# Variants of a helical minibinder against a Lactobacillus FeS cluster biogenesis protein

The target is an FeS cluster biogenesis domain-containing protein from Lactobacillus. The site is made mostly of loops, rich in glycine and other small residues, with a short helical contribution.

Target sequence: MSNSESVKMNVKAGAADKIKKSVKDGQVVLLSLNDGSNKYSNIAGSCAAGTRFQFVVLDQQDPDFSLRVENNAGLDLYTSPAEMQYLGNDLVVDEKNAAISLADDSGVIDAAMTVSENN

Starting binder, 77 residues: SGEEERLKRRRQELQELYDRAAAFHNRLIAEVNREFGGEERERRKAAIREARIAVLKAIRKEFREVKEAIKEVERRQ

On the target, the loops around D35–S37, G45–R52 and D104–I109 offer exposed backbone and several carboxylates, while Q85 and Y86 sit in a helix. The binder presents two helices to this surface. The structures and binding outcomes described here all come from computational prediction, not from experiment. Each variant is compared with its parent, the best design up to that point.

## A22->G

Replacing A22 in binder helix 1 with glycine is predicted to be strongly deleterious. The alanine methyl rests against target G50, and without it the binder cannot be placed reliably. Glycine probably costs both this close fit and some helix stability.

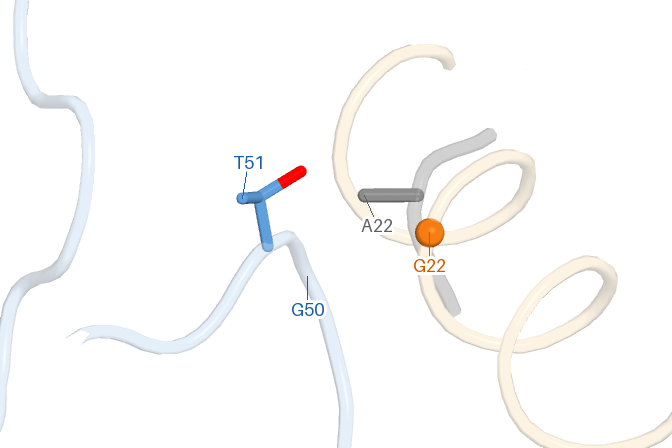
A22->G beside target G50 and T51, with the old side chain in gray, the new one in orange and target residues in blue. Dashes in these pictures mark polar contacts in a single prediction; the discussion ignores those that don't recur across predictions.

## R52->L

In binder helix 2, R52->L is predicted to be severely deleterious. The arginine forms a salt bridge with target D35 and lies against target Y86, to which it also hydrogen-bonds. The variant has no dependable docking geometry. Leucine might preserve some nonpolar contact, but it offers the aspartate nothing, so the missing charge is the likely problem.

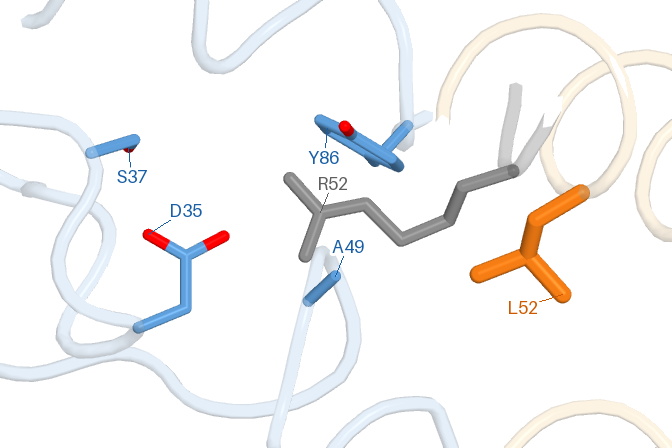
Binder R52->L with target D35, S37, A49 and Y86.

## F63->R

The helix 2 mutation F63->R is predicted to be strongly beneficial, and this variant becomes the parent. Like the phenylalanine, the arginine covers target S106 and G107, but it adds hydrogen bonds to the backbone of S106 and V108. A large side chain with a polar end may suit this loop better than a purely hydrophobic one.

Other adjustments could contribute. Binder R60 now meets target Y86 and hydrogen-bonds to the Q85 and Y86 backbone. Meanwhile binder Q15 loses its packing against target V108, and binder R64 its hydrogen bond to target S106.

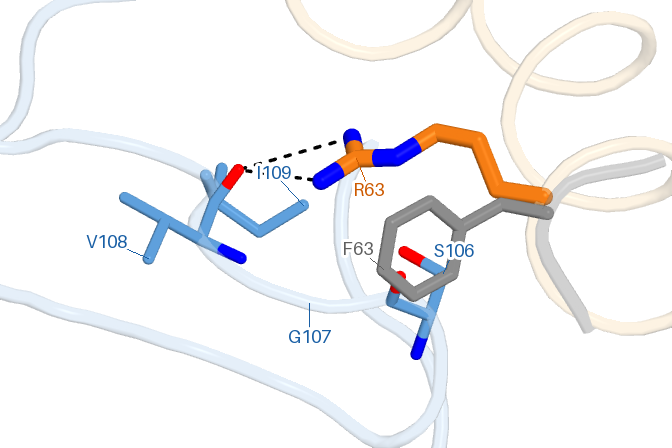
F63->R alongside target S106, G107, V108 and I109.

## A22->L

A leucine in place of binder A22 is predicted to be deleterious. The parent's alanine sits against target G50 and T51, whereas leucine contacts the target's R52 instead. The space between helix 1 and this loop seems too tight for a bulky side chain.

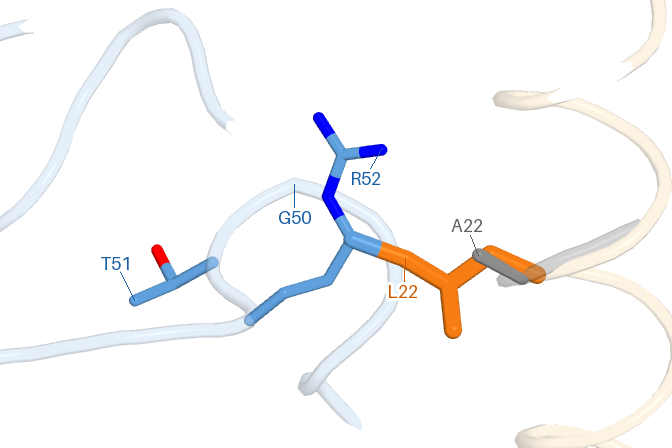
A22->L facing target G50, T51 and R52.

## R52->K

Exchanging binder R52 for lysine is predicted to be beneficial, and the mutation is carried forward. Lysine keeps both the salt bridge to target D35 and the contact with Y86. On helix 1, binder N33 gains a hydrogen bond to the backbone of target G36, while binder A22 loses touch with target T51. The local contacts do not explain the gain, though a slimmer cation may let the helices settle differently.

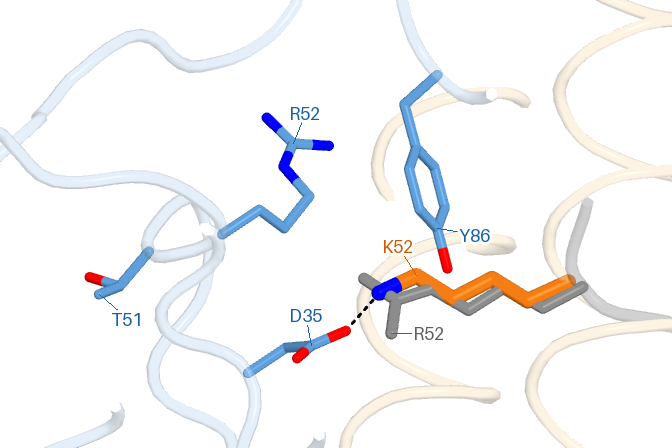
Binder R52->K among target D35, T51, R52 and Y86.

## N26->D

For N26->D, in binder helix 1, the predicted effect is deleterious. The asparagine only grazes target D35, T51 and R52. Aspartate makes a salt bridge with the target's R52, but also brings its charge close to D35. Further along the helix, binder I29 and N33 lose their contacts with target G36, and binder A30 with target G45. Repulsion plausibly outweighs the new ion pair.

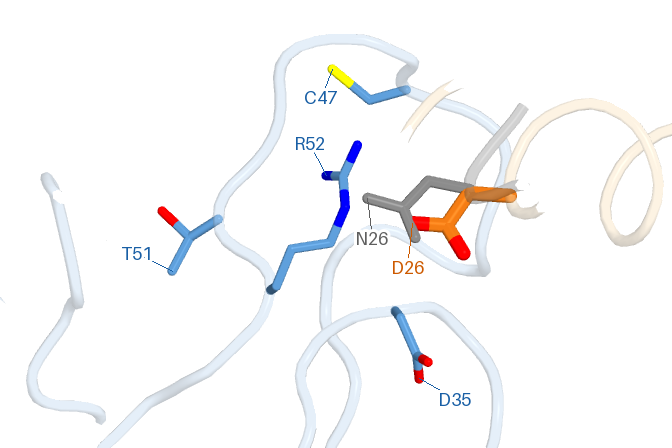
N26->D near target D35, C47, T51 and R52.

## I53->V

Shortening binder I53 to valine is predicted to be neutral, so the parent stays. Both residues reach from helix 2 to target Q85 and Y86, which suggests that the extra carbon of isoleucine adds little.

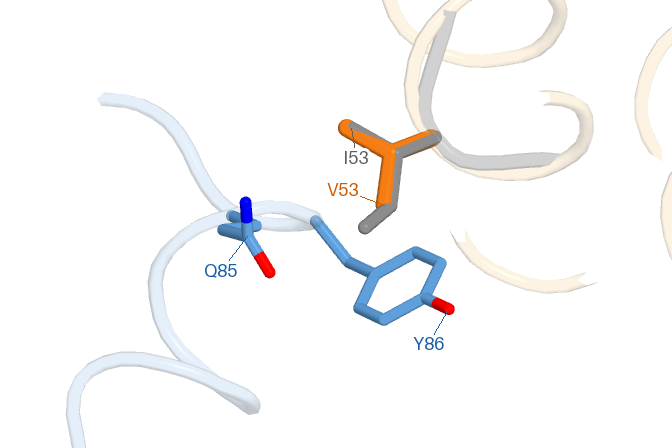
I53->V against target Q85 and Y86.

## K45->N

The K45->N variant, altered in binder helix 2, is predicted to be neutral. Lysine donates a hydrogen bond to the backbone of target G36, while asparagine finds no lasting partner. A backbone-to-backbone hydrogen bond appears between binder D19 and target G50. Either this compensates, or the lysine's bond is worth little.

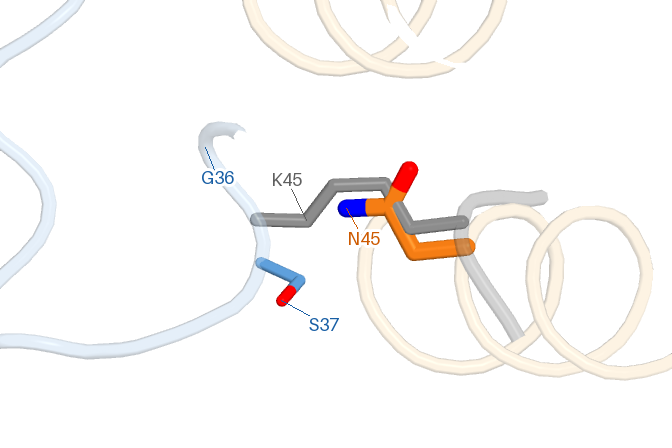
K45->N with target G36 and S37.

## A30->M

Methionine at binder position 30, in helix 1, has a neutral predicted effect. The parent's alanine touches target G45, and the longer side chain reaches target I43 instead. There appears to be room here to trade one small contact for another.

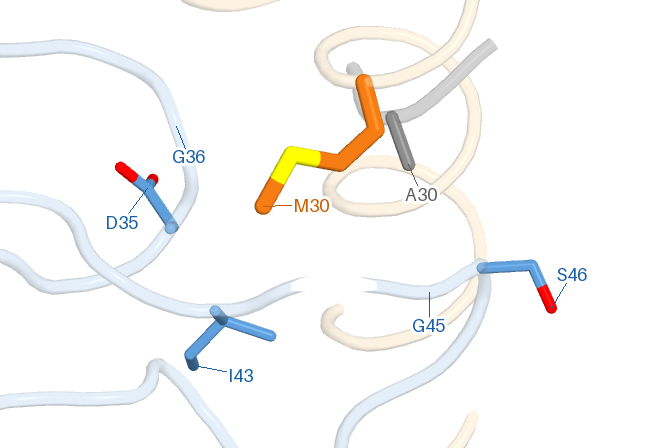
A30->M near target D35, G36, I43, G45 and S46.

## K45->R

Binder K45->R is predicted to be neutral. Arginine preserves the charge and the hydrogen bond to the target G36 backbone, although binder A30 slips away from target G45. The larger guanidinium group apparently finds nothing more to do.

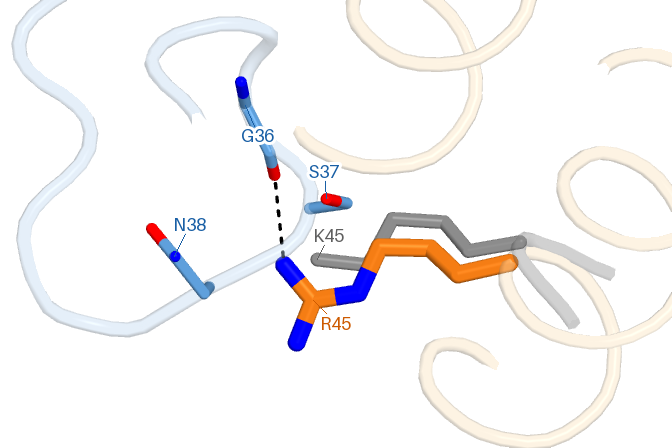
K45->R beside target G36, S37 and N38.

## R63->D

Reversing the charge with binder R63->D is predicted to be highly deleterious. The arginine lies over target S106 and G107 and hydrogen-bonds to the S106 and V108 backbone; with aspartate, no trustworthy arrangement of the complex emerges. Aspartate is probably too short to cover the loop, and its charge ill suited to backbone carbonyls and the nearby target D104 and D105.

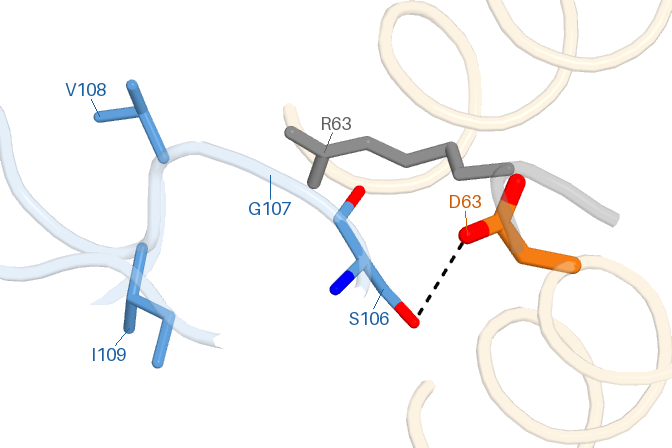
R63->D with the target loop from S106 to I109.

## R60->K

Swapping R60 in binder helix 2 for lysine is predicted to be neutral. The salt bridge to target D104 survives, as do the hydrogen bond to the Y86 backbone and the contacts with S106 and I109. The bond to target Q85 and the packing against Y86 disappear, while binder D19 picks up target A49. A long cation that reaches D104 seems sufficient.

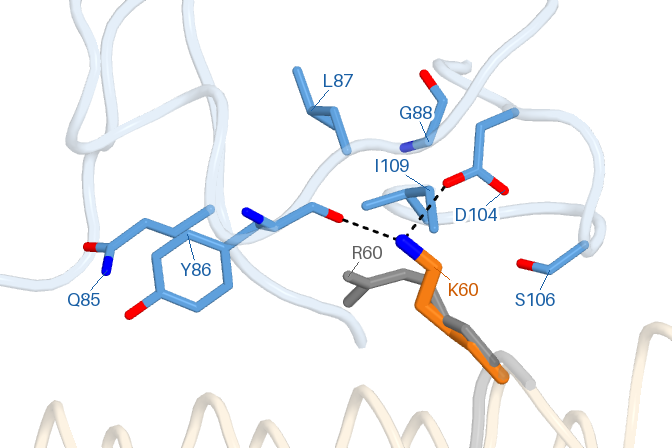
R60->K among target Q85 to G88, D104, S106 and I109.

## R49->S

In binder helix 2, R49->S is predicted to be beneficial, making this the new parent. The arginine leans on target S37, whereas serine only brushes S37 and Y86. Reduced contact does not itself explain an improvement. However, binder N26 gains a hydrogen bond to the backbone of target G50, so removing bulk may let helix 1 seat better.

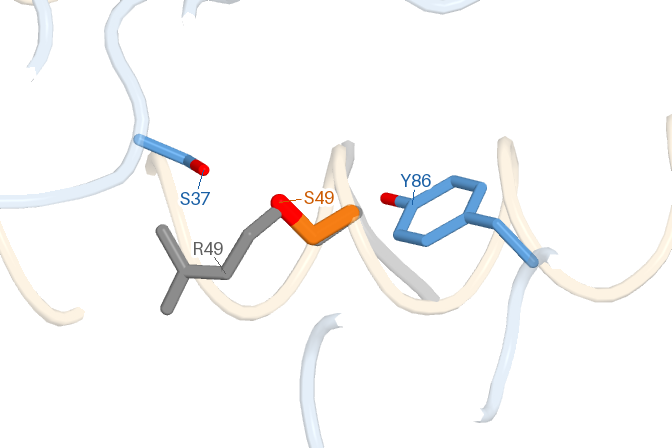
R49->S near target S37 and Y86.

## R63->Y

Tyrosine in place of binder R63 is predicted to be neutral. It still covers target S106 and G107 but gives up the hydrogen bond to the V108 backbone. Binder K52 also loses its bond to the backbone of target T51, and binder R60 those to target Q85 and Y86. In exchange, binder Q15 settles against target V108 and binder R64 hydrogen-bonds to target S106.

The arginine's particular hydrogen bonds therefore look replaceable. Tyrosine is also large with a polar tip, but the contacts do not show why it matches arginine when phenylalanine does not.

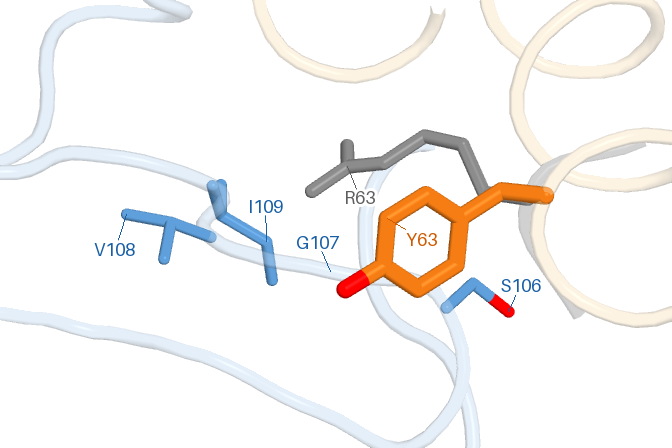
R63->Y alongside target S106, G107, V108 and I109.

## I53->V with S49

On the parent that now carries S49, I53->V is predicted to be neutral. Valine maintains the contacts with target Q85 and Y86, so either branched side chain seems adequate, even with a smaller neighbour one turn away.

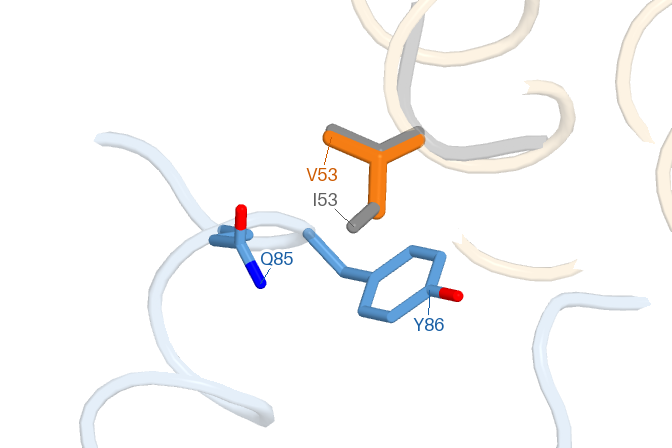
I53->V beside target Q85 and Y86.

## K45->S

The prediction for binder K45->S is neutral. Serine loses the hydrogen bond to target G36 and makes only glancing contact with S37. Together with the asparagine and arginine variants, this suggests that neither charge nor length matters much here.

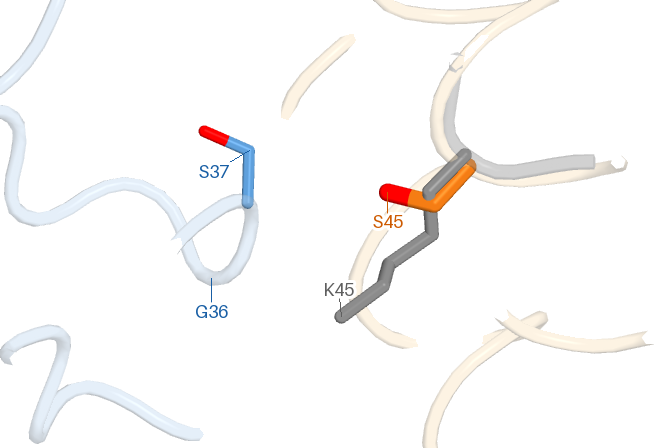
K45->S next to target G36 and S37.

## A22->S

Adding a hydroxyl through binder A22->S is predicted to be neutral. Serine stays against target G50 and adds hydrogen bonds to the G50 and T51 backbone. It is evidently small enough to fit, and the new bonds may only repay the cost of taking the hydroxyl out of water.

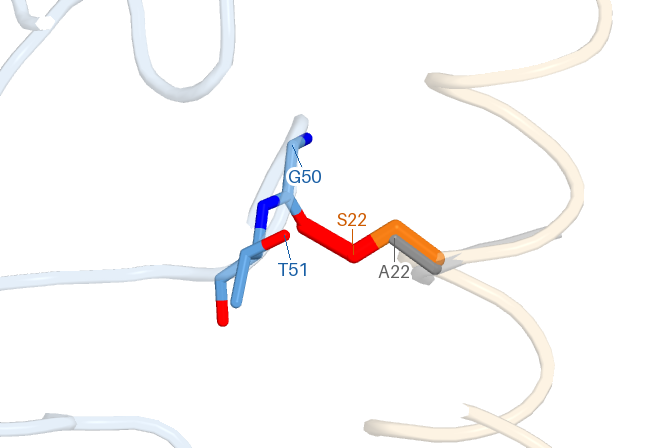
A22->S facing target G50 and T51.

## L56->V

Changing L56 in binder helix 2 to valine is predicted to be strongly deleterious. Leucine rests against target Y86, while valine scarcely reaches Y86 or T51. Binder K52 and R60 lose their hydrogen bonds to the target backbone, although binder K57 gains contact with target Q85, and R60 with target L87.

The same hydrogen bonds vanish in the neutral R63->Y variant, so the lost packing against Y86 is the likelier cause. Valine's lower helix propensity may add to it.

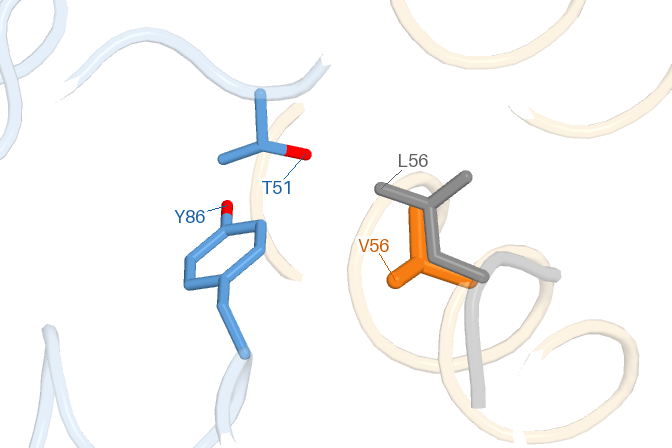
L56->V with target T51 and Y86.

## I29->L

In binder helix 1, I29->L is predicted to be neutral. Isoleucine spans target D35, G36 and S37, whereas leucine touches only D35. The wider footprint apparently contributes little, and the parent is retained.

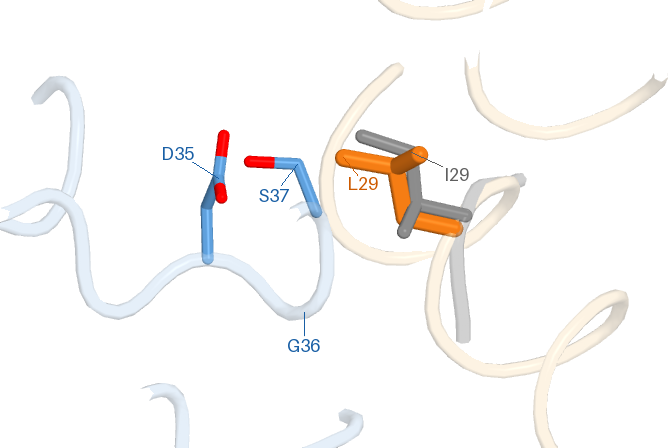
I29->L against target D35, G36 and S37.

## The design with R49->S, R52->K and F63->R

The best design in the series carries R49->S, R52->K and F63->R, all in helix 2. Together they are predicted to be strongly beneficial relative to the start, and the interface is modelled with confidence.

Final sequence: SGEEERLKRRRQELQELYDRAAAFHNRLIAEVNREFGGEERERRKAAISEAKIAVLKAIRKERREVKEAIKEVERRQ

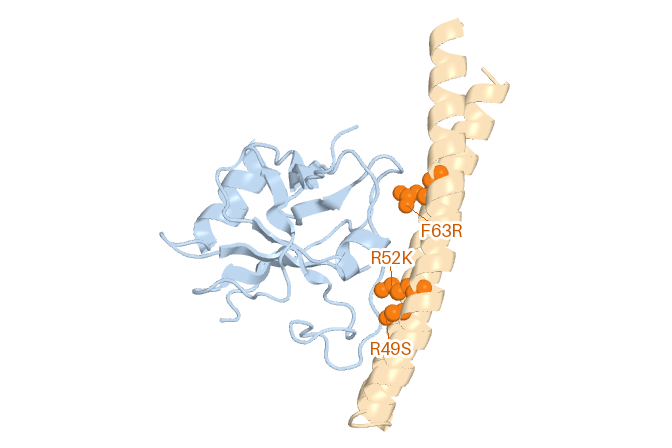
The whole final complex, with the target in pale blue, the binder in pale orange and binder S49, K52 and R63 as orange spheres.

## What this target wants from a binder

The predictions favor a helix 2 that combines hydrophobic contact at target Y86 with long cations directed at the target's aspartates. Binder position 56 needs the reach of leucine, while 53 accepts isoleucine or valine. Lysine is preferred at binder 52, opposite target D35, and either arginine or lysine serves at 60, opposite target D104. At binder 63, a large side chain with a polar end, arginine or tyrosine, best covers target S106 and G107. Binder R64 and K67 meet target D105, though no variant tests them.

Along helix 1, the predictions favor a close approach to the target's G50 loop, with alanine or serine at binder 22 and an uncharged asparagine at 26. Serine rather than arginine at binder 49 may assist that approach. Binder positions 29, 30 and 45 tolerate the substitutions tried.

The changes to avoid in the binder are glycine or bulk at 22, a negative charge at 26 or 63, loss of the positive charge at 52, and a shorter side chain at 56.